# Side-chain swaps in a minibinder for a Nostoc DUF2505 family protein

The starting design is an 81-residue helical minibinder, modelled against a DUF2505 family protein from Nostoc sp., or possibly one domain of it. Nothing here is measured experimentally: all structures and binding effects are computational predictions.

Target: MVRFTTTHEITCDQDTFWNKFFNEDWNTQVYKEGLGYTEFTILEQQTESNADISRKVRMIPNIDLPGPVAKIFGTNLTFLEEGKFVKETQVWDSKKIPSTFADKIRWEETIRIESLENNKIRRIIETTLEAKIFGVGGLIESSFEKYIRQEADQSAFTYNKLLLSM

Starting binder: MEEYIKKLKEALKELKIFKEWTDEDVEEFKRWFEDKGGDPELFKEFYDAFKEFKKSGDPEAVEKFAEALEELDREIDKLLQ

The binder meets the target with helices 1, 2 and 4 and the loop after helix 1. In helix 1, E10 and E14 form salt bridges with target K104, and E14 also lies against target F134 and hydrogen-bonds to its backbone. Binder I17 rests on target I72 and F101, and binder F18 on target V136. The binder's loop residue W21 covers target P68 and V136 and hydrogen-bonds to the P68 backbone.

In helix 2, D25 sits against target P68 and pairs with target K71, while E28 meets target P66 and P68. Binder F29 leans on target L139, and binder W32 spans target G138, L139 and S142. From helix 4, L69, E70, D73 and L80 line up along target F134, G135 and G138.

Each mutant is built on and compared with the reference, the best design so far, which is initially the starting design. All swaps are in the binder.

## E20→N and D25→R

Swapping E20→N and D25→R is predicted to impair binding severely. In the reference, loop residue E20 only grazes target K71, while D25 forms a salt bridge with it. The mutant cannot be placed reliably, so its contacts are unknown. Arginine facing a lysine would plausibly turn attraction into repulsion, and E20→N removes another nearby negative charge. Neither swap is kept.

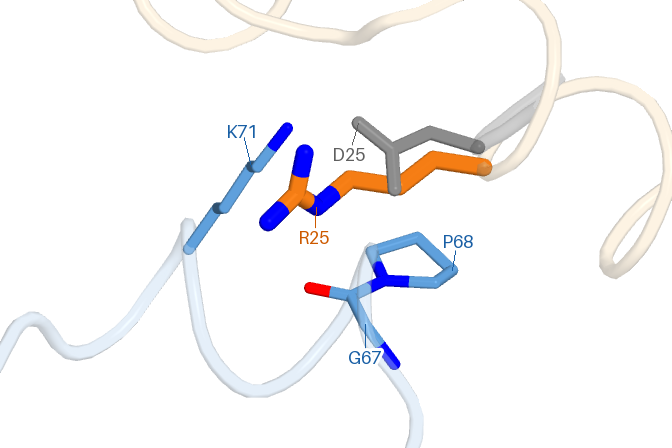
D25→R near target G67, P68 and K71, with the mutant laid onto the earlier design's pose, the old side chain gray, the new one orange and target residues blue. Each close-up shows one of several predicted models, with close polar atoms joined by dashes; only those that persist from model to model count as bonds in the text.

## F29→L and L69→I

The mutant with F29→L and L69→I underperforms by a wide margin in silico. F29 normally contacts target L139, and L69 lies over target F134 and G135, but the mutant has no dependable pose. Both swaps preserve hydrophobicity while changing shape: leucine is smaller than phenylalanine, and isoleucine branches closer to the backbone than leucine. This pair cannot show which change matters, and the reference stands.

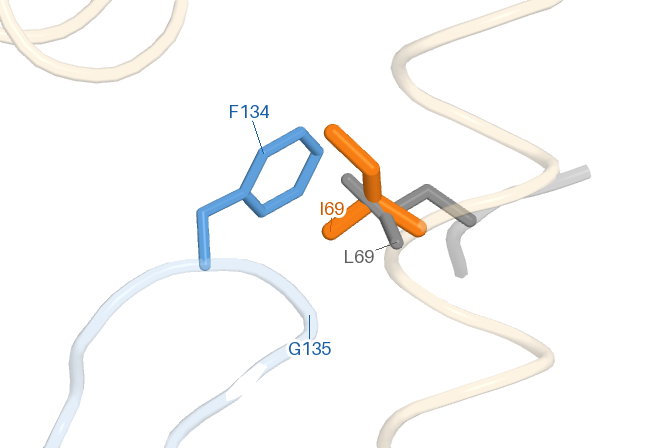
L69→I beside target F134 and G135.

## A11→M and E28→P

Together, A11→M and E28→P are predicted to impair binding. M11 reaches target F134 from helix 1, where alanine makes no lasting contact. P28 still meets target P68 but loses the glutamate's contact with target P66. Proline lacks the backbone NH that a helix uses for hydrogen bonding, so strain in helix 2 may outweigh the added contact. Both swaps are dropped.

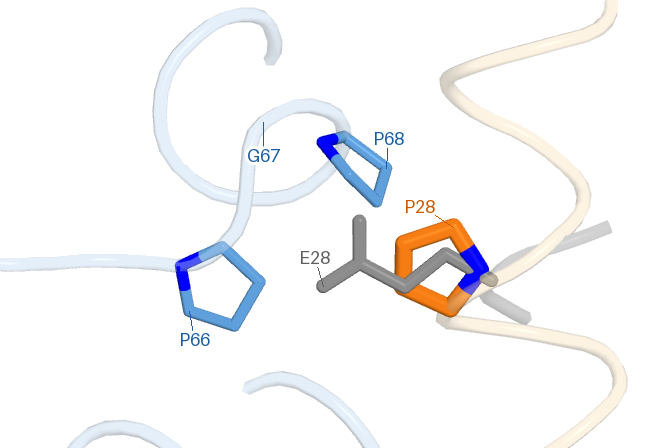
E28→P near target P66, G67 and P68.

## D25→E and L69→F

D25→E combined with L69→F falls far behind the reference in silico. With no trustworthy pose, the fate of D25's salt bridge to target K71 is unknown, as is that of L69's contacts with target F134 and G135. Glutamate keeps the charge but moves it outward, and phenylalanine adds bulk against the target loop. Either could spoil a close fit, and neither is retained.

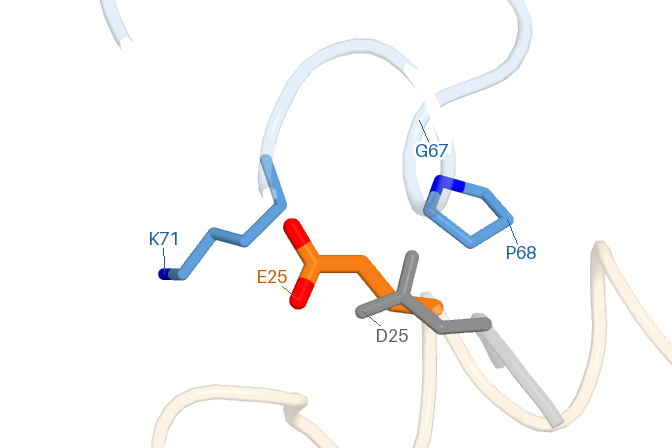
D25→E near target G67, P68 and K71.

## L15→F and W32→F

With L15→F and W32→F, the design underperforms in silico. F15 settles against target F134, which leucine only brushes, and F32 meets the same target G138, L139 and S142 as tryptophan. Elsewhere, binder W21 gains contact with target K71, while binder E10 loses its salt bridge to target K104. That loss or the smaller ring at position 32 might explain the decline. The reference is unchanged.

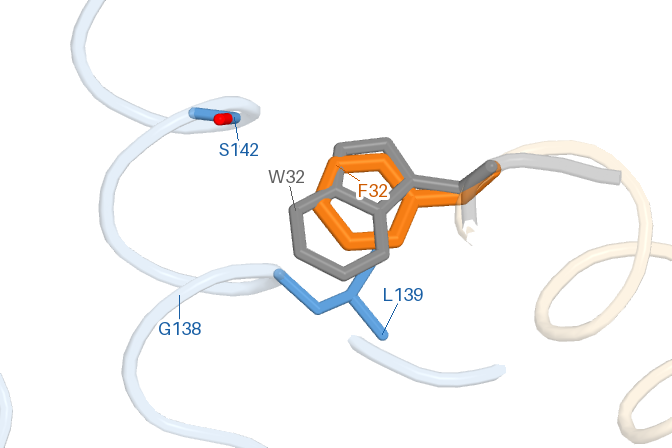
W32→F against target G138, L139 and S142.

## F29→W and E70→D

Pairing F29→W with E70→D is predicted to impair binding sharply. In the reference, F29 touches target L139 and E70 lies against target F134; the mutant's placement is too uncertain to read. The larger indole ring may crowd the interface, or the shorter aspartate may offer F134 too little surface. The pair is set aside.

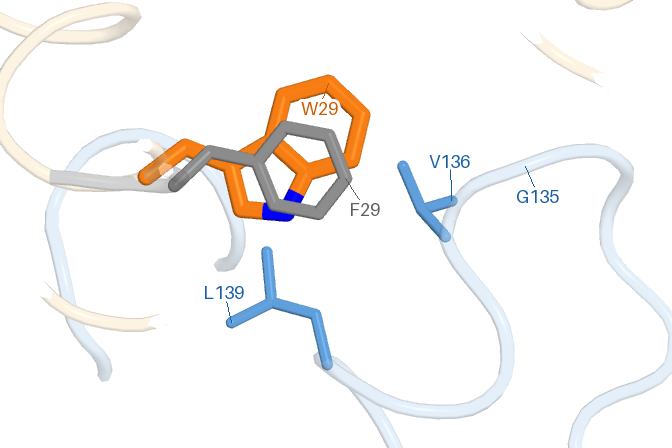
F29→W near target G135, V136 and L139.

## F29→W and D73→Y

The mutant carrying F29→W and D73→Y underperforms heavily in silico. It too lacks a reliable pose. Tyrosine puts a large ring where D73 sits close to target G135, and tryptophan again enlarges the side chain facing target L139. Two large setbacks sharing F29→W cast suspicion on that swap, though neither isolates it. Nothing carries forward.

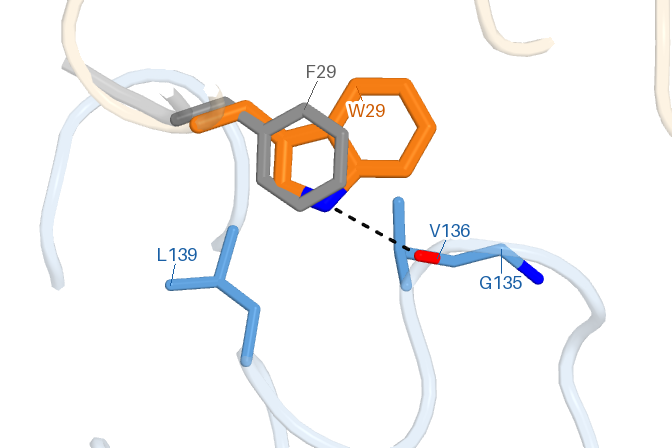
F29→W beside target G135, V136 and L139.

## E10→Q and L15→F

E10→Q alongside L15→F is predicted to impair binding. Neutral Q10 only skims target K104, where glutamate forms a salt bridge. F15 makes no consistent target contact this time, and binder W21 again picks up target K71. Both L15→F mutants lose the E10 salt bridge and both decline, so the effects of the ring and the lost charge pair cannot be separated. The starting design remains the reference.

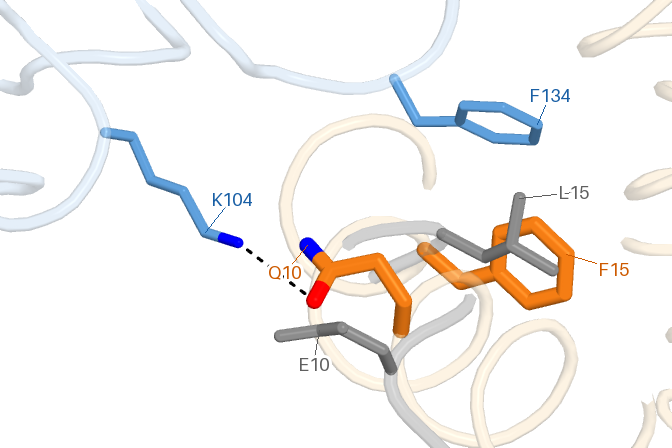
E10→Q and L15→F with target K104 and F134.

## L69→A and L72→I

The combination of L69→A and L72→I outperforms the reference in silico. A69 keeps contact with target F134 but gives up target G135. Binder I72 now meets that glycine, whereas L72 has no stable target contact. Binder W21 also gains target K71.

The gain comes despite the loss of binder E10's salt bridge to target K104, binder E14's hydrogen bond to the target F134 backbone, and binder L80's contact with target G138. A smaller residue at 69 may let helix 4 settle better against the target loop, which would fit the poor showing of the isoleucine and phenylalanine mutants there. Both swaps enter the reference.

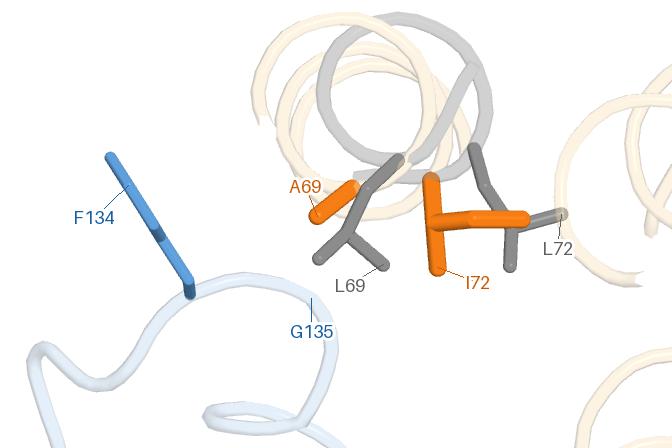
L69→A and L72→I against target F134 and G135.

## F18→Y and K36→Q

Adding F18→Y and K36→Q is predicted to improve binding. Y18 preserves the ring's contact with target V136 and adds a hydrogen bond to the backbone of target F134. In helix 2, K36 only brushes target S142, and Q36 has no persistent contact. Tyrosine's hydroxyl satisfying an exposed backbone group is the more visible explanation, although removing the lysine's charge could contribute. Both swaps carry forward.

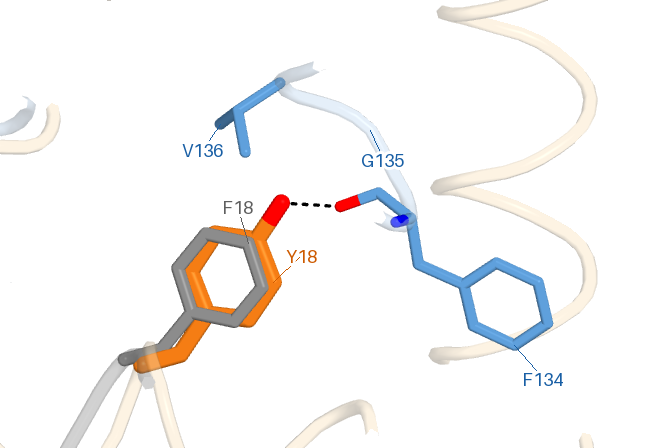
F18→Y beside target F134, G135 and V136.

## T22→D and E28→I

With T22→D and E28→I, the mutant outperforms in silico. In the binder's loop, T22 makes only glancing contact with target K71, while D22 forms a salt bridge to it. I28 meets target P68, as E28 does in the current reference. Isoleucine plausibly suits the nonpolar proline ring while preserving the helical hydrogen bond that proline at 28 would remove. The credit cannot be divided, and this mutant becomes the reference.

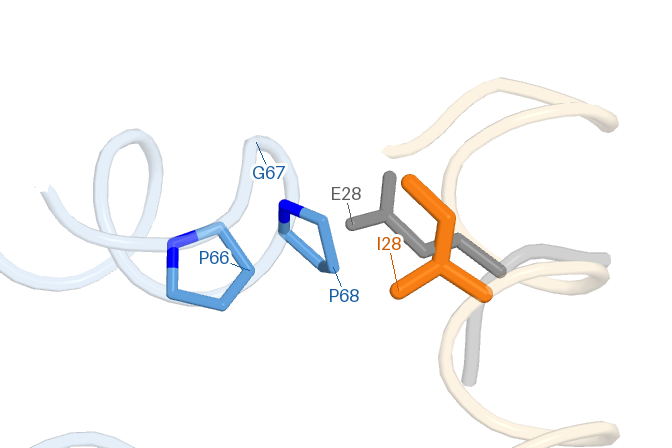
E28→I near target P66, G67 and P68.

## K7→M and E14→D

K7→M with E14→D leaves predicted binding about the same. Position 7 has no regular target contact with either side chain. D14 maintains both the salt bridge to target K104 and the contact with target F134, suggesting that a shorter acid can serve here. Binder W21 loses a contact with target I72 at no evident net cost. The reference is retained.

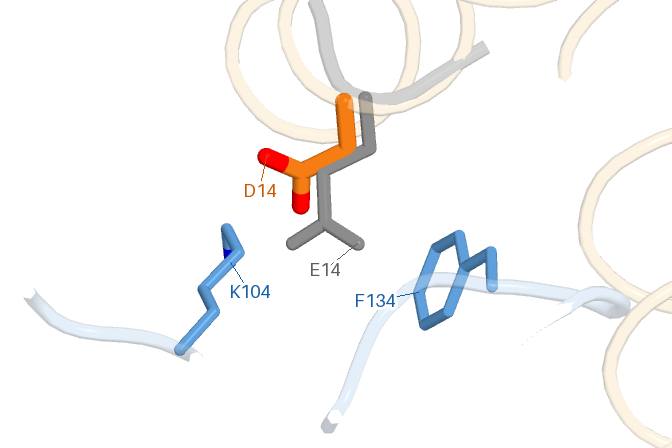
E14→D with target K104 and F134.

## F29→L and A66→S

The mutant bearing F29→L and A66→S performs on a par with the reference in silico. L29 covers target V136 and L139, just as F29 now does. Binder position 66 stays at the fringe of target F134, and binder W21 loses contact with target K71. Leucine therefore appears acceptable at 29, which points to L69→I or the different background as the cause of the earlier setback. These swaps are not adopted.

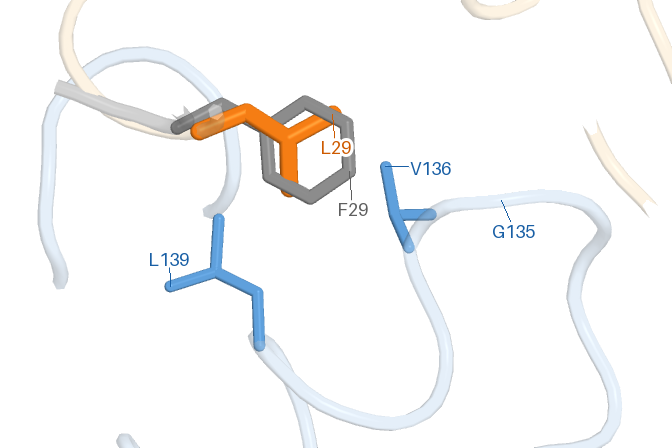
F29→L near target G135, V136 and L139.

## E14→W and D73→N

Introducing E14→W and D73→N is predicted to impair binding greatly. W14 lies over target F134 and G135 but cannot form the salt bridge to target K104. N73 keeps a hydrogen bond to the target G135 backbone, while its side-chain packing shifts from G135 to F134. Binder L15 loses target F134, and binder W21 loses target I72. Since aspartate at 14 is tolerated, the missing charge or added bulk is a likely cause, though N73 may share responsibility. Both are discarded.

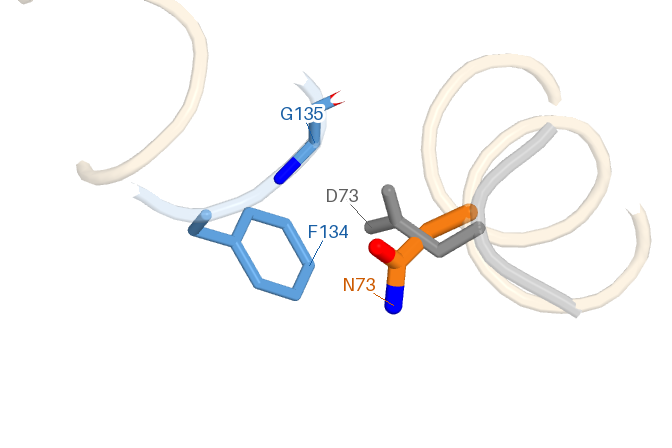
D73→N near target F134 and G135, with the old binder laid onto the new pose.

## D25→S and D73→T

D25→S together with D73→T underperforms in silico. S25 still touches target P68, but a hydrogen bond replaces the salt bridge to target K71. T73 holds the hydrogen bond to the target G135 backbone yet no longer nestles against that residue, which binder F29 now reaches. Losing either aspartate's charge or fit could account for the decline. The reference stays.

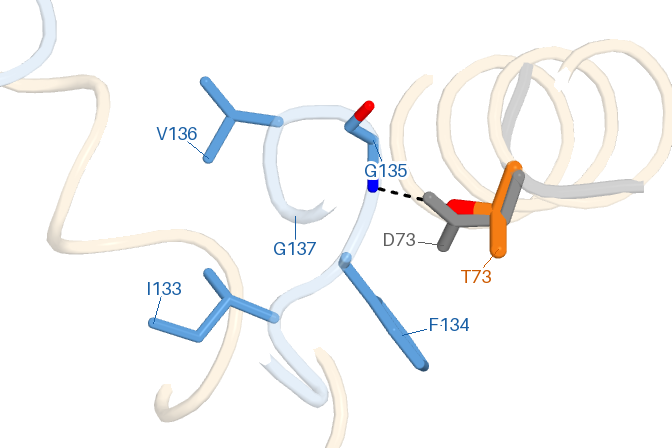
D25→S's partner swap, D73→T, beside target I133, F134, G135, V136 and G137.

## The resulting design

The best design carries F18→Y, T22→D, E28→I, K36→Q, L69→A and L72→I. It far outperforms the starting design in silico, and its interface is predicted with confidence.

Final binder: MEEYIKKLKEALKELKIYKEWDDEDVEIFKRWFEDQGGDPELFKEFYDAFKEFKKSGDPEAVEKFAEAAEEIDREIDKLLQ

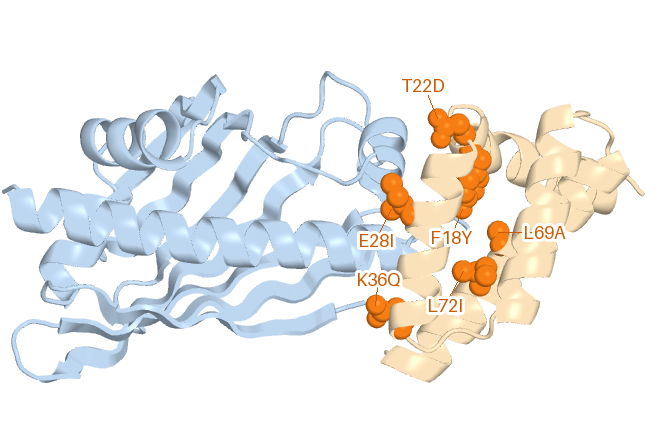
The whole final complex, with the target pale blue, the binder pale orange and side chains that differ from the start as orange spheres.

## What this target wants

Because every swap comes paired with another, single-position preferences are inferences. The predictions favor a close fit around the target's F134–V136 loop: a small residue at binder 69 alongside isoleucine at 72, tyrosine at 18 to reach the F134 backbone, and aspartate at 73 against G135. Binder L15 and E70 also flank target F134.

They favor acids facing the target's lysines, with binder D22 and D25 at K71 and glutamate or aspartate at binder 14 for K104. The salt bridge from binder E10 appears dispensable.

Nonpolar side chains carry the rest of the modelled interface. Binder I17 meets target I72 and F101, binder W21 and I28 cover target P68, and phenylalanine or leucine at binder 29 fits target V136 and L139. Binder W32 spans target G138, L139 and S142 and hydrogen-bonds to the serine.

The predictions argue against proline at binder 28, replacing the aspartates at 25 or 73, isoleucine or phenylalanine at 69, phenylalanine at 15, and tryptophan at 14 or 29. Added bulk can create new contacts on this target while predicted binding still declines.